Q: What surface does the binder cover? The target is a DUF1493 family protein from an unclassified Duganella, possibly just one domain, and the binder is a nanobody.

Target: MKNYIWNELENFVRKEVGVFPAKILKRDTSLEDDLDVTGDDSDIFMEKFFGHFQVNVGDFDIDRYFSGEGGGLLGMLTKAILLKNAGKPNKIPLTLGMLEKAIVLKIWDTKQIESGI

Starting nanobody: QVQLVESGGGSVQAGGSLRLSCAASGSTISTYTMAWFRQAPGKGREGVAVIRHKALADDAVKGRFTISQDNAKNTLYLQMNSLKPEDTAMYYCAAGPRSRRLGLPDNPDLVDYWGQGTQVTVSS

Folding the sequences together gives this model.
């Protein structure tokens, strides 16, 4: 079961994202940091992911995992102030392993997906 | 429509550098996903580097090759450092649709316009 799901997920990611042939995809591969899936592309990718694998969107919050486009100088200043005051970044890397877990669960349940990798 | 003309190729000894240029006309390259492909003898065309949200390069050339573009000059560049004999190939400038930027490095069939190519030969 897991090997079948992983193979289908890897094929989907290679097709939808476009991955250089030599790149090895692993469960800890990050969509944004490693594969440059960000901005409007992240919305498109996640919509296709949920539809293709018939995964209920659940409590998925795209802003939890992906950086928005910068809002010019004001947006950058606002983000810098929030990071300084909060102490740590809010962004959590969304990995392929998390996508695989969502397929197994058939729903995006943030608590389960982010717990116990 | 869009014409892509590569230049800057040539012969160089291993460890050397070359800078490839791709001058575009007929449309602005900022409206396309721009990439460099290469084709060694007896092989198919393979993606080398692409500009998506950021510049990306194949692992075989990462750290040695840098893709960039100058929208004011309508020109795409590939800076090639620490060249190796295995980098010997015909190098092609490529323009693909921005609406399909995902997938371009894997799929030369998504390329709308190709340049004529410029030969790079790296001797040992």
């Amino acid at each position: 079961m897991k090997n079948y799901i992983w193979n289908e997920l890897e094929n989907f990611v290679r097709k939808e994202v476009g991955v250089f042939p030599a790149k090895i995809l692993k469960r800890d591969t990050s969509l944004e940091d490693d594969l440059d899936v960000t901005g409007d592309d992240s919305d498109i990718f996640m919509e296709k992911f949920f539809g293709h694998f018939q995964v209920n969107v659940g409590d998925f919050d795209i802003d939890r995992y992906f950086s928005g486009e910068g809002g010019g100088l004001l947006g950058m200043l606002t983000k810098a102030i929030l990071l300084k005051n909060a102490g740590k970044p809010n962004k959590i890397p969304l990995t392929l392993g998390m996508l695989e877990k969502a397929i197994v669960l058939k729903i995006w349940d943030t608590k389960q997906i982010e717990s116990g990798i | 429509q869009v014409q892509l003309v590569e230049s800057g190729g040539g012969s160089v000894q291993a460890g050397g550098s070359l800078r490839l240029s791709c001058a575009a006309s007929g449309s602005t390259i900022s409206t396309y996903t721009m990439a460099w492909f290469r084709q060694a003898p007896g092989k198919g065309r393979e993606g080398v580097a692409v500009i998506r949200h950021k510049a990306l390069a194949d692992d075989a050339v990462k750290g040695r090759f840098t893709i960039s573009q100058d929208n004011a000059k309508n020109t795409l560049y590939l800076q090639m450092n620490s060249l190796k004999p295995e980098d010997t190939a015909m190098y092609y400038c490529a323009a693909g649709p921005r609406s399909r930027r995902l997938g371009l490095p894997d799929n030369p069939d998504l390329v709308d316009y190709w340049g004529q190519g410029t030969q790079v030969t790296v001797s040992s």

A: The site combines helix and loop, taking in target residues Lys15 to Lys23, Asp33, Leu35 to Thr38, Asp41, Ile44 and Phe45. Numbering runs sequentially along each chain, with no antibody scheme. All structures and changes in binding here are computed, and none is confirmed by measurement. Each step mutates the best design so far and is compared with it.

Q: Do H53F in CDR2 and L102M in CDR3 enhance affinity, reduce it or leave it alone?

A: They reduce predicted affinity. Neither the starting nanobody nor this variant can be placed reliably on the target, so contacts offer no explanation. The starting design stays.

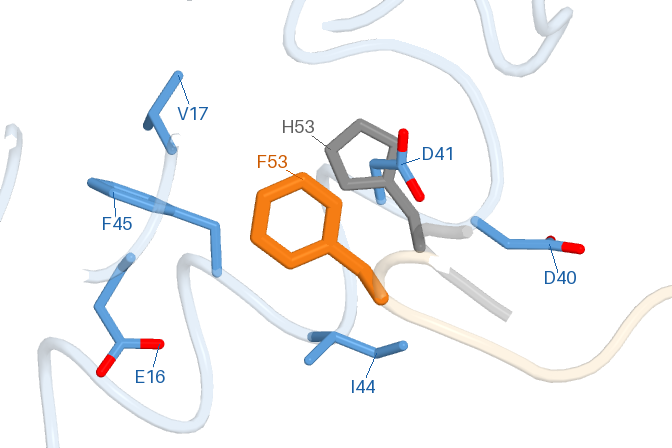
H53F near target Val17, Asp41 and Phe45, with the old side chain gray, the new one orange and target residues blue. Throughout, dashed lines are the polar contacts of just the one model drawn; only those that persist from model to model count as bonds in the text.

Q: Does R52V, in CDR2, help or hurt?

A: It hurts predicted binding and is dropped. A long, positive side chain becomes short and hydrophobic, but with both poses uncertain, no particular contact can be blamed.

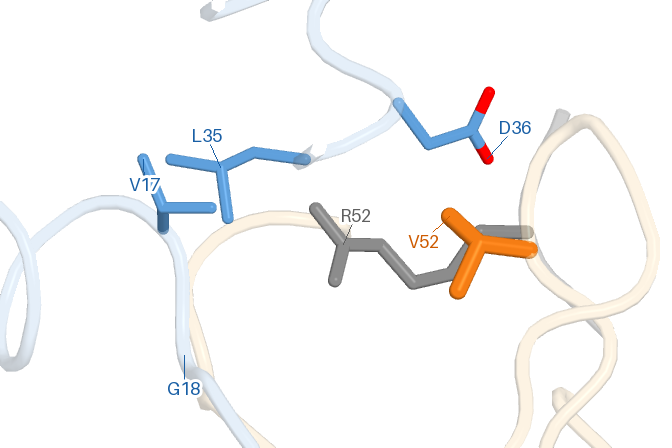
R52V near target Val17, Leu35 and Asp36.

Q: Would you expect K54Y, L102Y and G103K to destabilise the complex?

A: Yes, the prediction worsens. They add bulk to CDR2 and CDR3, but there is still no trustworthy pose to interpret. The starting design remains.

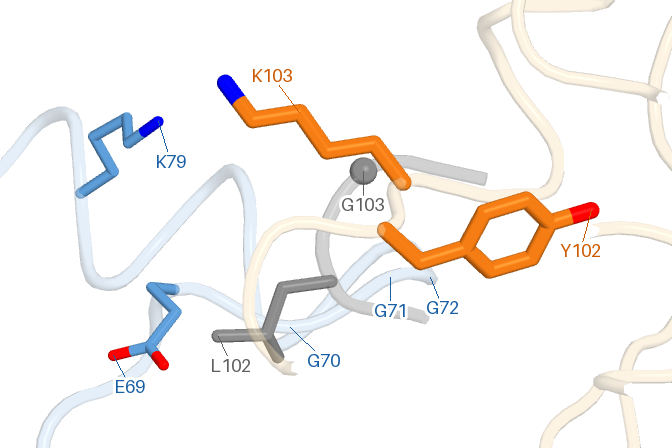
G103K and L102Y with target Glu69, Gly70 and Lys79.

Q: Are V50I in CDR2 and D106N in CDR3 harmful or helpful?

A: Helpful, the prediction says, and a well-defined pose emerges. Binder Ile50 rests against target Phe20, while binder Asn106 touches target Gly18 and hydrogen-bonds to the backbone of target Arg14. Isoleucine may reach the ring better than valine, and an amide can donate hydrogen bonds as aspartate cannot. Neither mutation is tested alone, and both are carried forward.

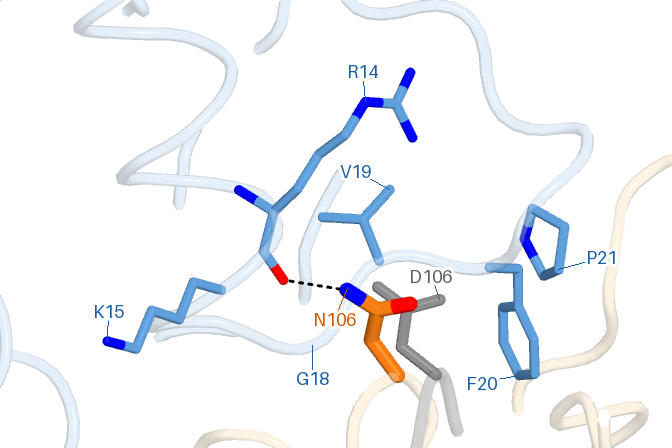
D106N beside target Arg14, Gly18 and Phe20.

Q: Any binding penalty from L102E?

A: Yes, a large predicted penalty, and the pose becomes uncertain. Binder Leu102 sits against target Val17 and Asp41. Glutamate probably suits neither, putting negative charge beside both a hydrophobic residue and another acid. Leucine stays.

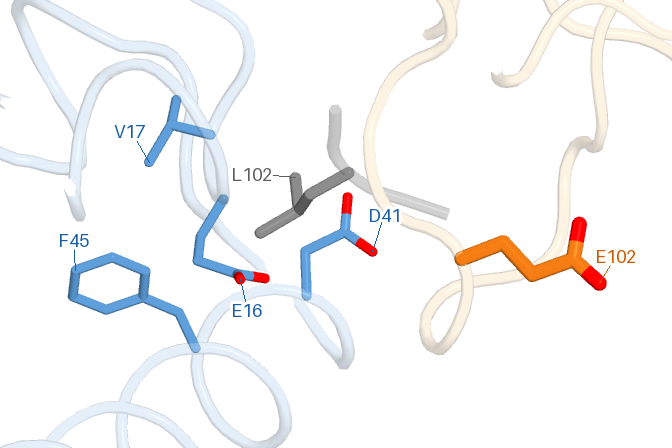
L102E near target Val17, Asp41 and Phe45.

Q: How would you categorise R52P with L56E, both in CDR2?

A: Strongly affinity-reducing in the prediction, with no dependable pose. Binder Arg52 hydrogen-bonds to the backbone of target Val17 and Leu35, which proline cannot do. Binder Leu56 lies against target Phe20 and Asp36, where glutamate could be repelled. Either might be responsible, and both are discarded.

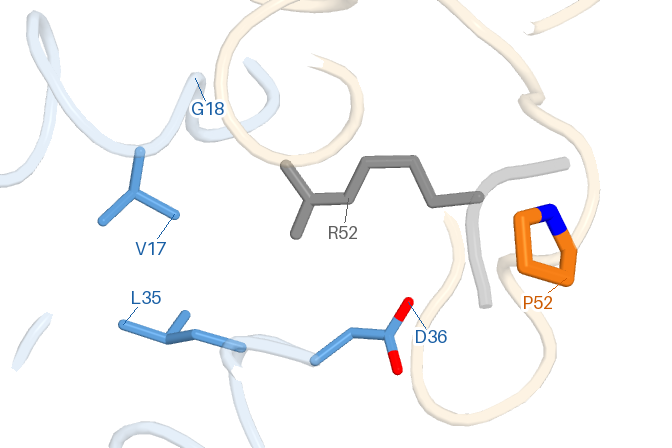
R52P near target Val17, Leu35 and Asp36.

Q: Do D59S, G103D and P105S help or hurt?

A: They hurt predicted binding badly and are dropped. Binder Asp59 touches target Ala22 and Lys23, binder Gly103 makes backbone hydrogen bonds with target Glu16 and Val17, and binder Pro105 rests on target Gly18 and Phe20. The variant has no clear pose. An acid beside target Glu16 is one suspect, but the mutations cannot be separated.

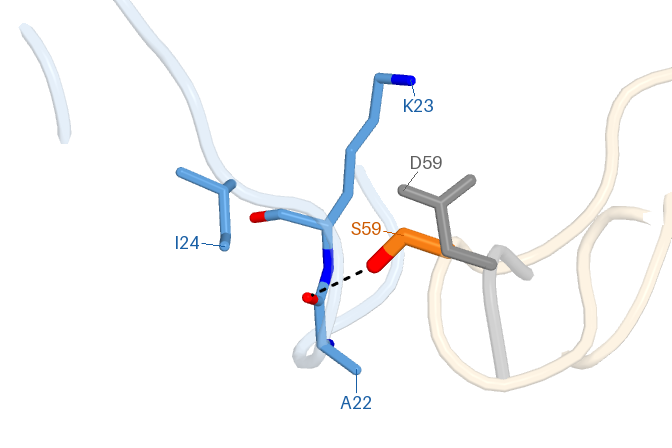
D59S beside target Ala22 and Lys23.

Q: Would you expect K54R, A55P and P105G to destabilise the complex?

A: No, they are predicted to stabilise it greatly. Binder Lys54 has hydrogen bonds to target Asp33 and Asp36, and its replacement, Arg54, forms a salt bridge with that Asp36. Binder position 55 makes no lasting contact as either residue, and binder Gly105 only grazes target Gly18 and Phe20, where proline was packed.

Elsewhere, binder Asn106 gives up target Arg14 and settles against target Phe20 and Pro21. Binder Asn107 gains a hydrogen bond to the backbone of target Lys15, and binder Leu56 leaves target Phe20. The salt bridge and a more flexible CDR3 may both contribute. The trio joins the best design so far.

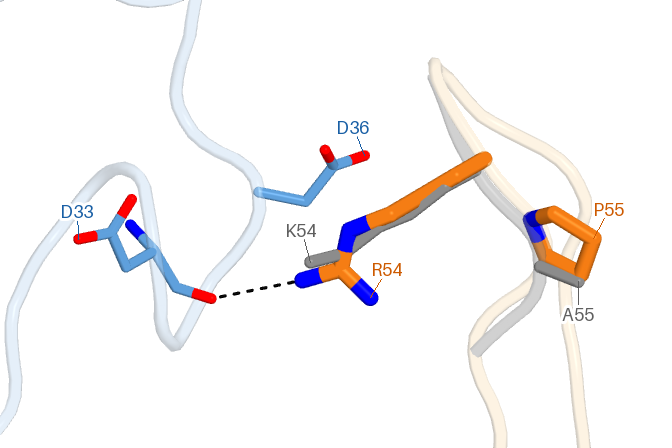
K54R and A55P with target Asp33 and Asp36.

Q: Are R101L, L102F and G103Q, in CDR3, harmful or helpful?

A: Very harmful in the prediction, leaving the pose unresolved. Leucine cannot replace binder Arg101's salt bridge with target Asp41. The larger residues might also crowd the spot where binder Leu102 meets target Val17 and binder Gly103 pairs with the target backbone. None is kept.

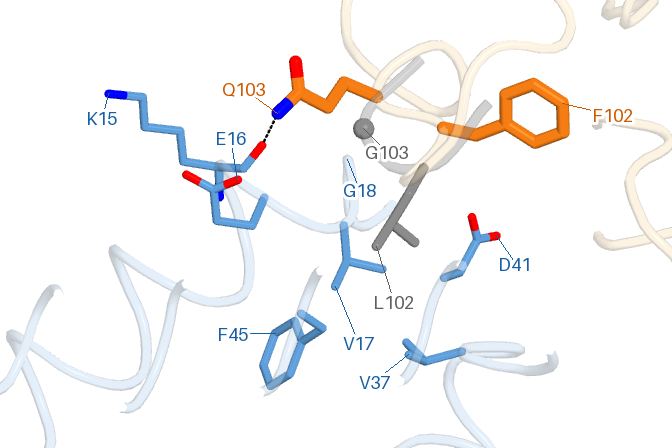
L102F and G103Q near target Glu16, Val17 and Asp41.

Q: Any penalty from R52Y with A57V, in CDR2?

A: Yes, a heavy predicted one, with no reliable pose, so both are dropped. Binder Arg52 now forms a salt bridge with target Asp36 and hydrogen-bonds to the backbone of target Val17, Leu35 and Asp36. A rigid, neutral tyrosine is unlikely to reproduce that. Binder Ala57 only brushes target Phe20, though valine there could still matter.

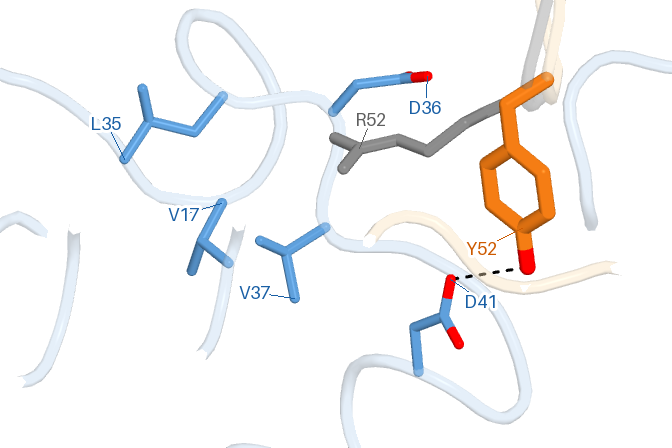
R52Y near target Val17, Leu35 and Asp36.

Q: What category does R52Y fall into when paired with D58G?

A: Strongly affinity-reducing, as modelled, and the pose is uncertain. Besides Arg52, the binder gives up Asp58, which lies against target Phe20 and Ala22 and hydrogen-bonds to the latter's backbone. Tyrosine is common to both pairs, which casts suspicion on it without isolating it. This pair is dropped too.

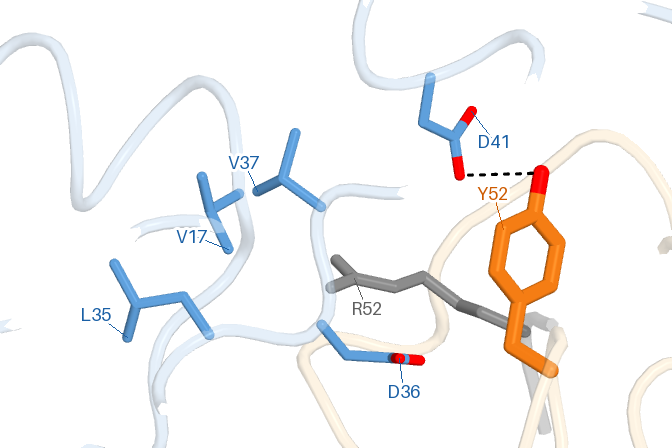
R52Y with target Leu35, Asp36 and Val37.

Q: Does L102T help or hurt?

A: It hurts predicted binding. Binder Thr102 still touches target Val17 and Asp41, but binder Arg52 loses its hydrogen bond to the backbone of target Asp36, and binder Asn106 comes off target Phe20. The smaller, more polar residue probably fills the space less well, loosening other contacts. Leucine stays.

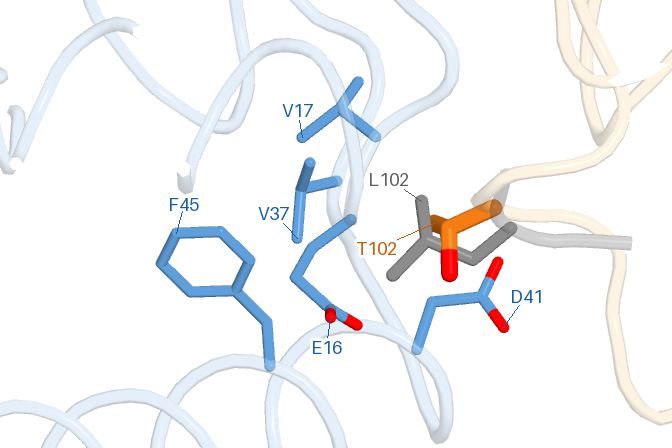
L102T beside target Val17, Asp41 and Phe45.

Q: Would you expect L56W, G103S and N106F to destabilise the complex?

A: Yes, severely, and the prediction finds no clear pose. Binder Leu56 touches target Asp36, and binder Gly103 pairs with the backbone of target Glu16 and Val17. Binder Asn106 fits along target Gly18 to Pro21, hydrogen-bonding to the backbone. All the replacements are larger, and phenylalanine has no hydrogen-bonding side chain, so crowding and lost polar contacts are both plausible. None is kept.

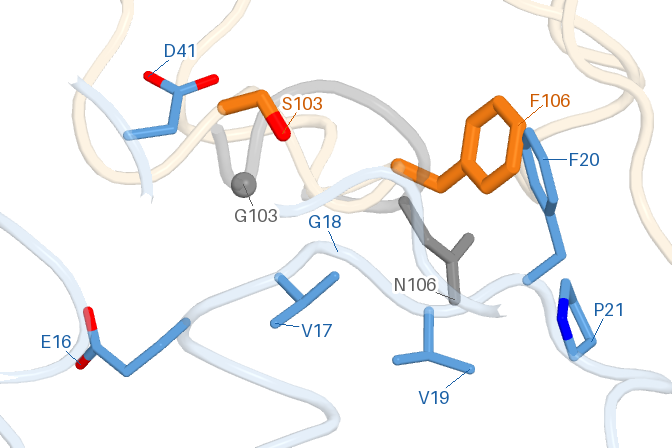
N106F and G103S along target Glu16 to Pro21.

Q: Are L56V and N107I harmful or helpful?

A: They are predicted to be very harmful, with the pose in doubt, and are discarded. Valine shortens the binder side chain resting on target Asp36. Isoleucine removes the amide of binder Asn107, which hydrogen-bonds to the backbone of target Lys15. Either loss could matter.

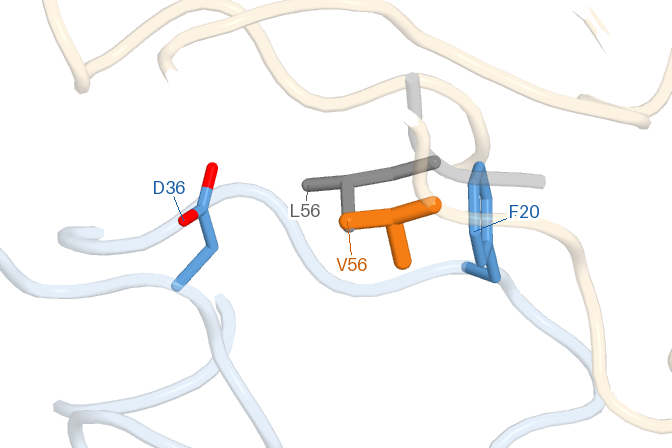
L56V near target Phe20 and Asp36.

Q: Any penalty from I50A?

A: Yes, a large one is predicted, and the binder no longer has a definite placement. Binder Ile50 leans on target Phe20, and alanine is probably too short to reach the ring. As a lone mutation, this is good evidence for hydrophobic bulk here. Isoleucine stays.

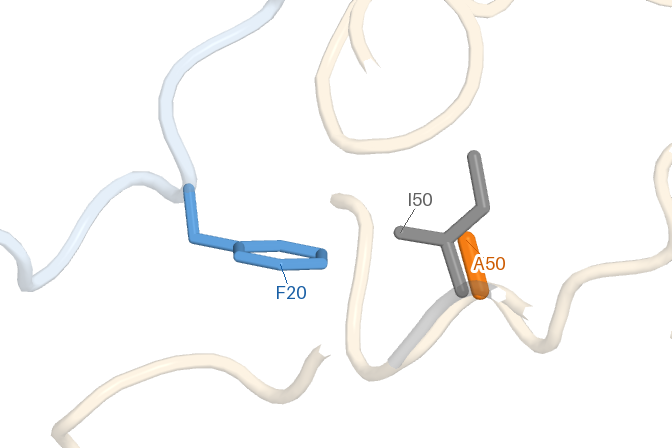
I50A beside target Phe20.

Q: How would you categorise D59E, in CDR2?

A: Roughly affinity-neutral in the prediction. Binder Glu59 touches target Ala22 and Lys23 just as aspartate does, so this spot seems to tolerate a longer acid. The best design so far is unchanged.

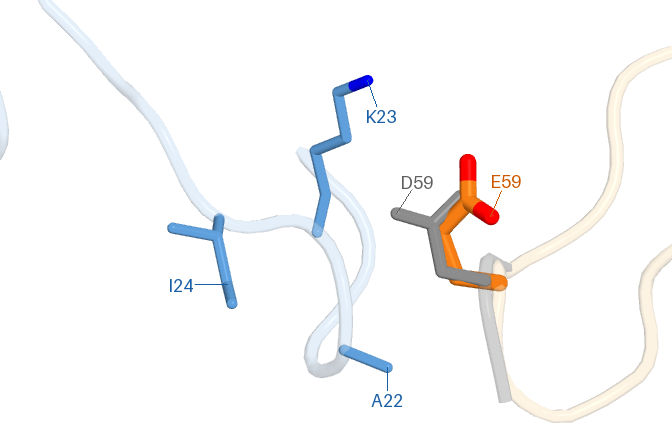
D59E beside target Ala22 and Lys23.

Q: Does R52K help or hurt?

A: It helps predicted binding and is carried forward. Binder Lys52 keeps the hydrogen bond to the backbone of target Val17, but loses arginine's links to target Leu35 and Asp36, including the salt bridge. Meanwhile, binder Leu102 gains contact with target Val37, Ile44 and Phe45. The slimmer cation may let that leucine settle deeper, outweighing the lost polar contacts.

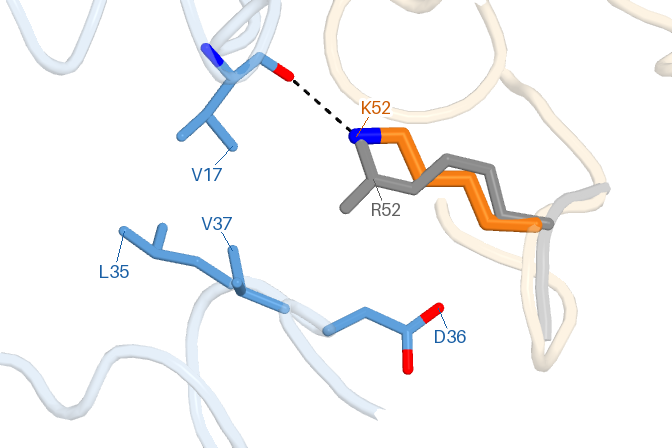
R52K with target Val17, Leu35 and Asp36.

Q: Would you expect N107R to destabilise the complex?

A: Yes, greatly, according to the prediction, so it is dropped. Binder Asn107's hydrogen bond to the backbone of target Lys15 gives way to arginine's bond to the backbone of target Glu16 and contact with target Gly18. The pose shifts. Binder Lys52 trades its bond to target Val17 for a salt bridge with target Asp36, and binder Leu104 gains target Val17 and Val19. However, binder Ile50 leaves target Phe20, and binder His53 loses a hydrogen bond to target Asp36. The new contacts apparently cannot repay those losses.

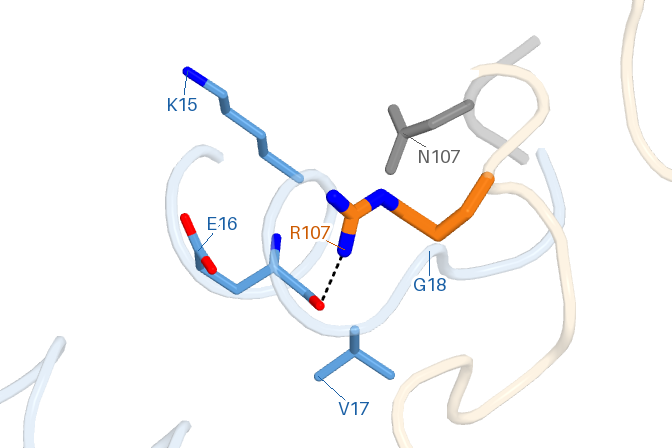
N107R beside target Lys15, Glu16 and Gly18.

Q: Which design is best overall?

A: The one carrying V50I, R52K, K54R, A55P, P105G and D106N. It has a confidently modelled interface and is predicted to bind far better than the start.

Final nanobody: QVQLVESGGGSVQAGGSLRLSCAASGSTISTYTMAWFRQAPGKGREGVAIIKHRPLADDAVKGRFTISQDNAKNTLYLQMNSLKPEDTAMYYCAAGPRSRRLGLGNNPDLVDYWGQGTQVTVSS

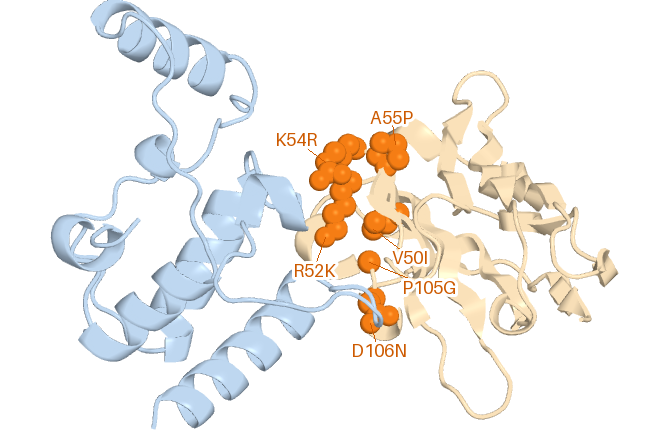
The final complex, with the target pale blue, the binder pale orange and side chains that differ from the start as orange spheres.

Q: What does this target want from a binder?

A: The predictions favor sizeable aliphatic side chains at two spots: binder Ile50 against target Phe20, and binder Leu102 among target Val17, Val37, Ile44 and Phe45. They also favor lysine at binder position 52, reaching the backbone of target Val17.

Around these, the favored design meets target Asp36 with binder His53 and Arg54, and target Asp41 with binder Arg101. Binder Asp58, Asn106 and Asn107 offer small polar groups to the exposed backbone between target Lys15 and Ala22. Most of these were only changed in combination, so their individual worth is less certain, as is that of binder Gly103. Binder position 59 accepts either acid.

The predictions argue against shrinking binder position 50 to alanine, putting an acid or a small polar residue at 102, using valine, proline or tyrosine at 52, or placing arginine at 107. They do not reward a new salt bridge that comes with the loss of the surrounding fit.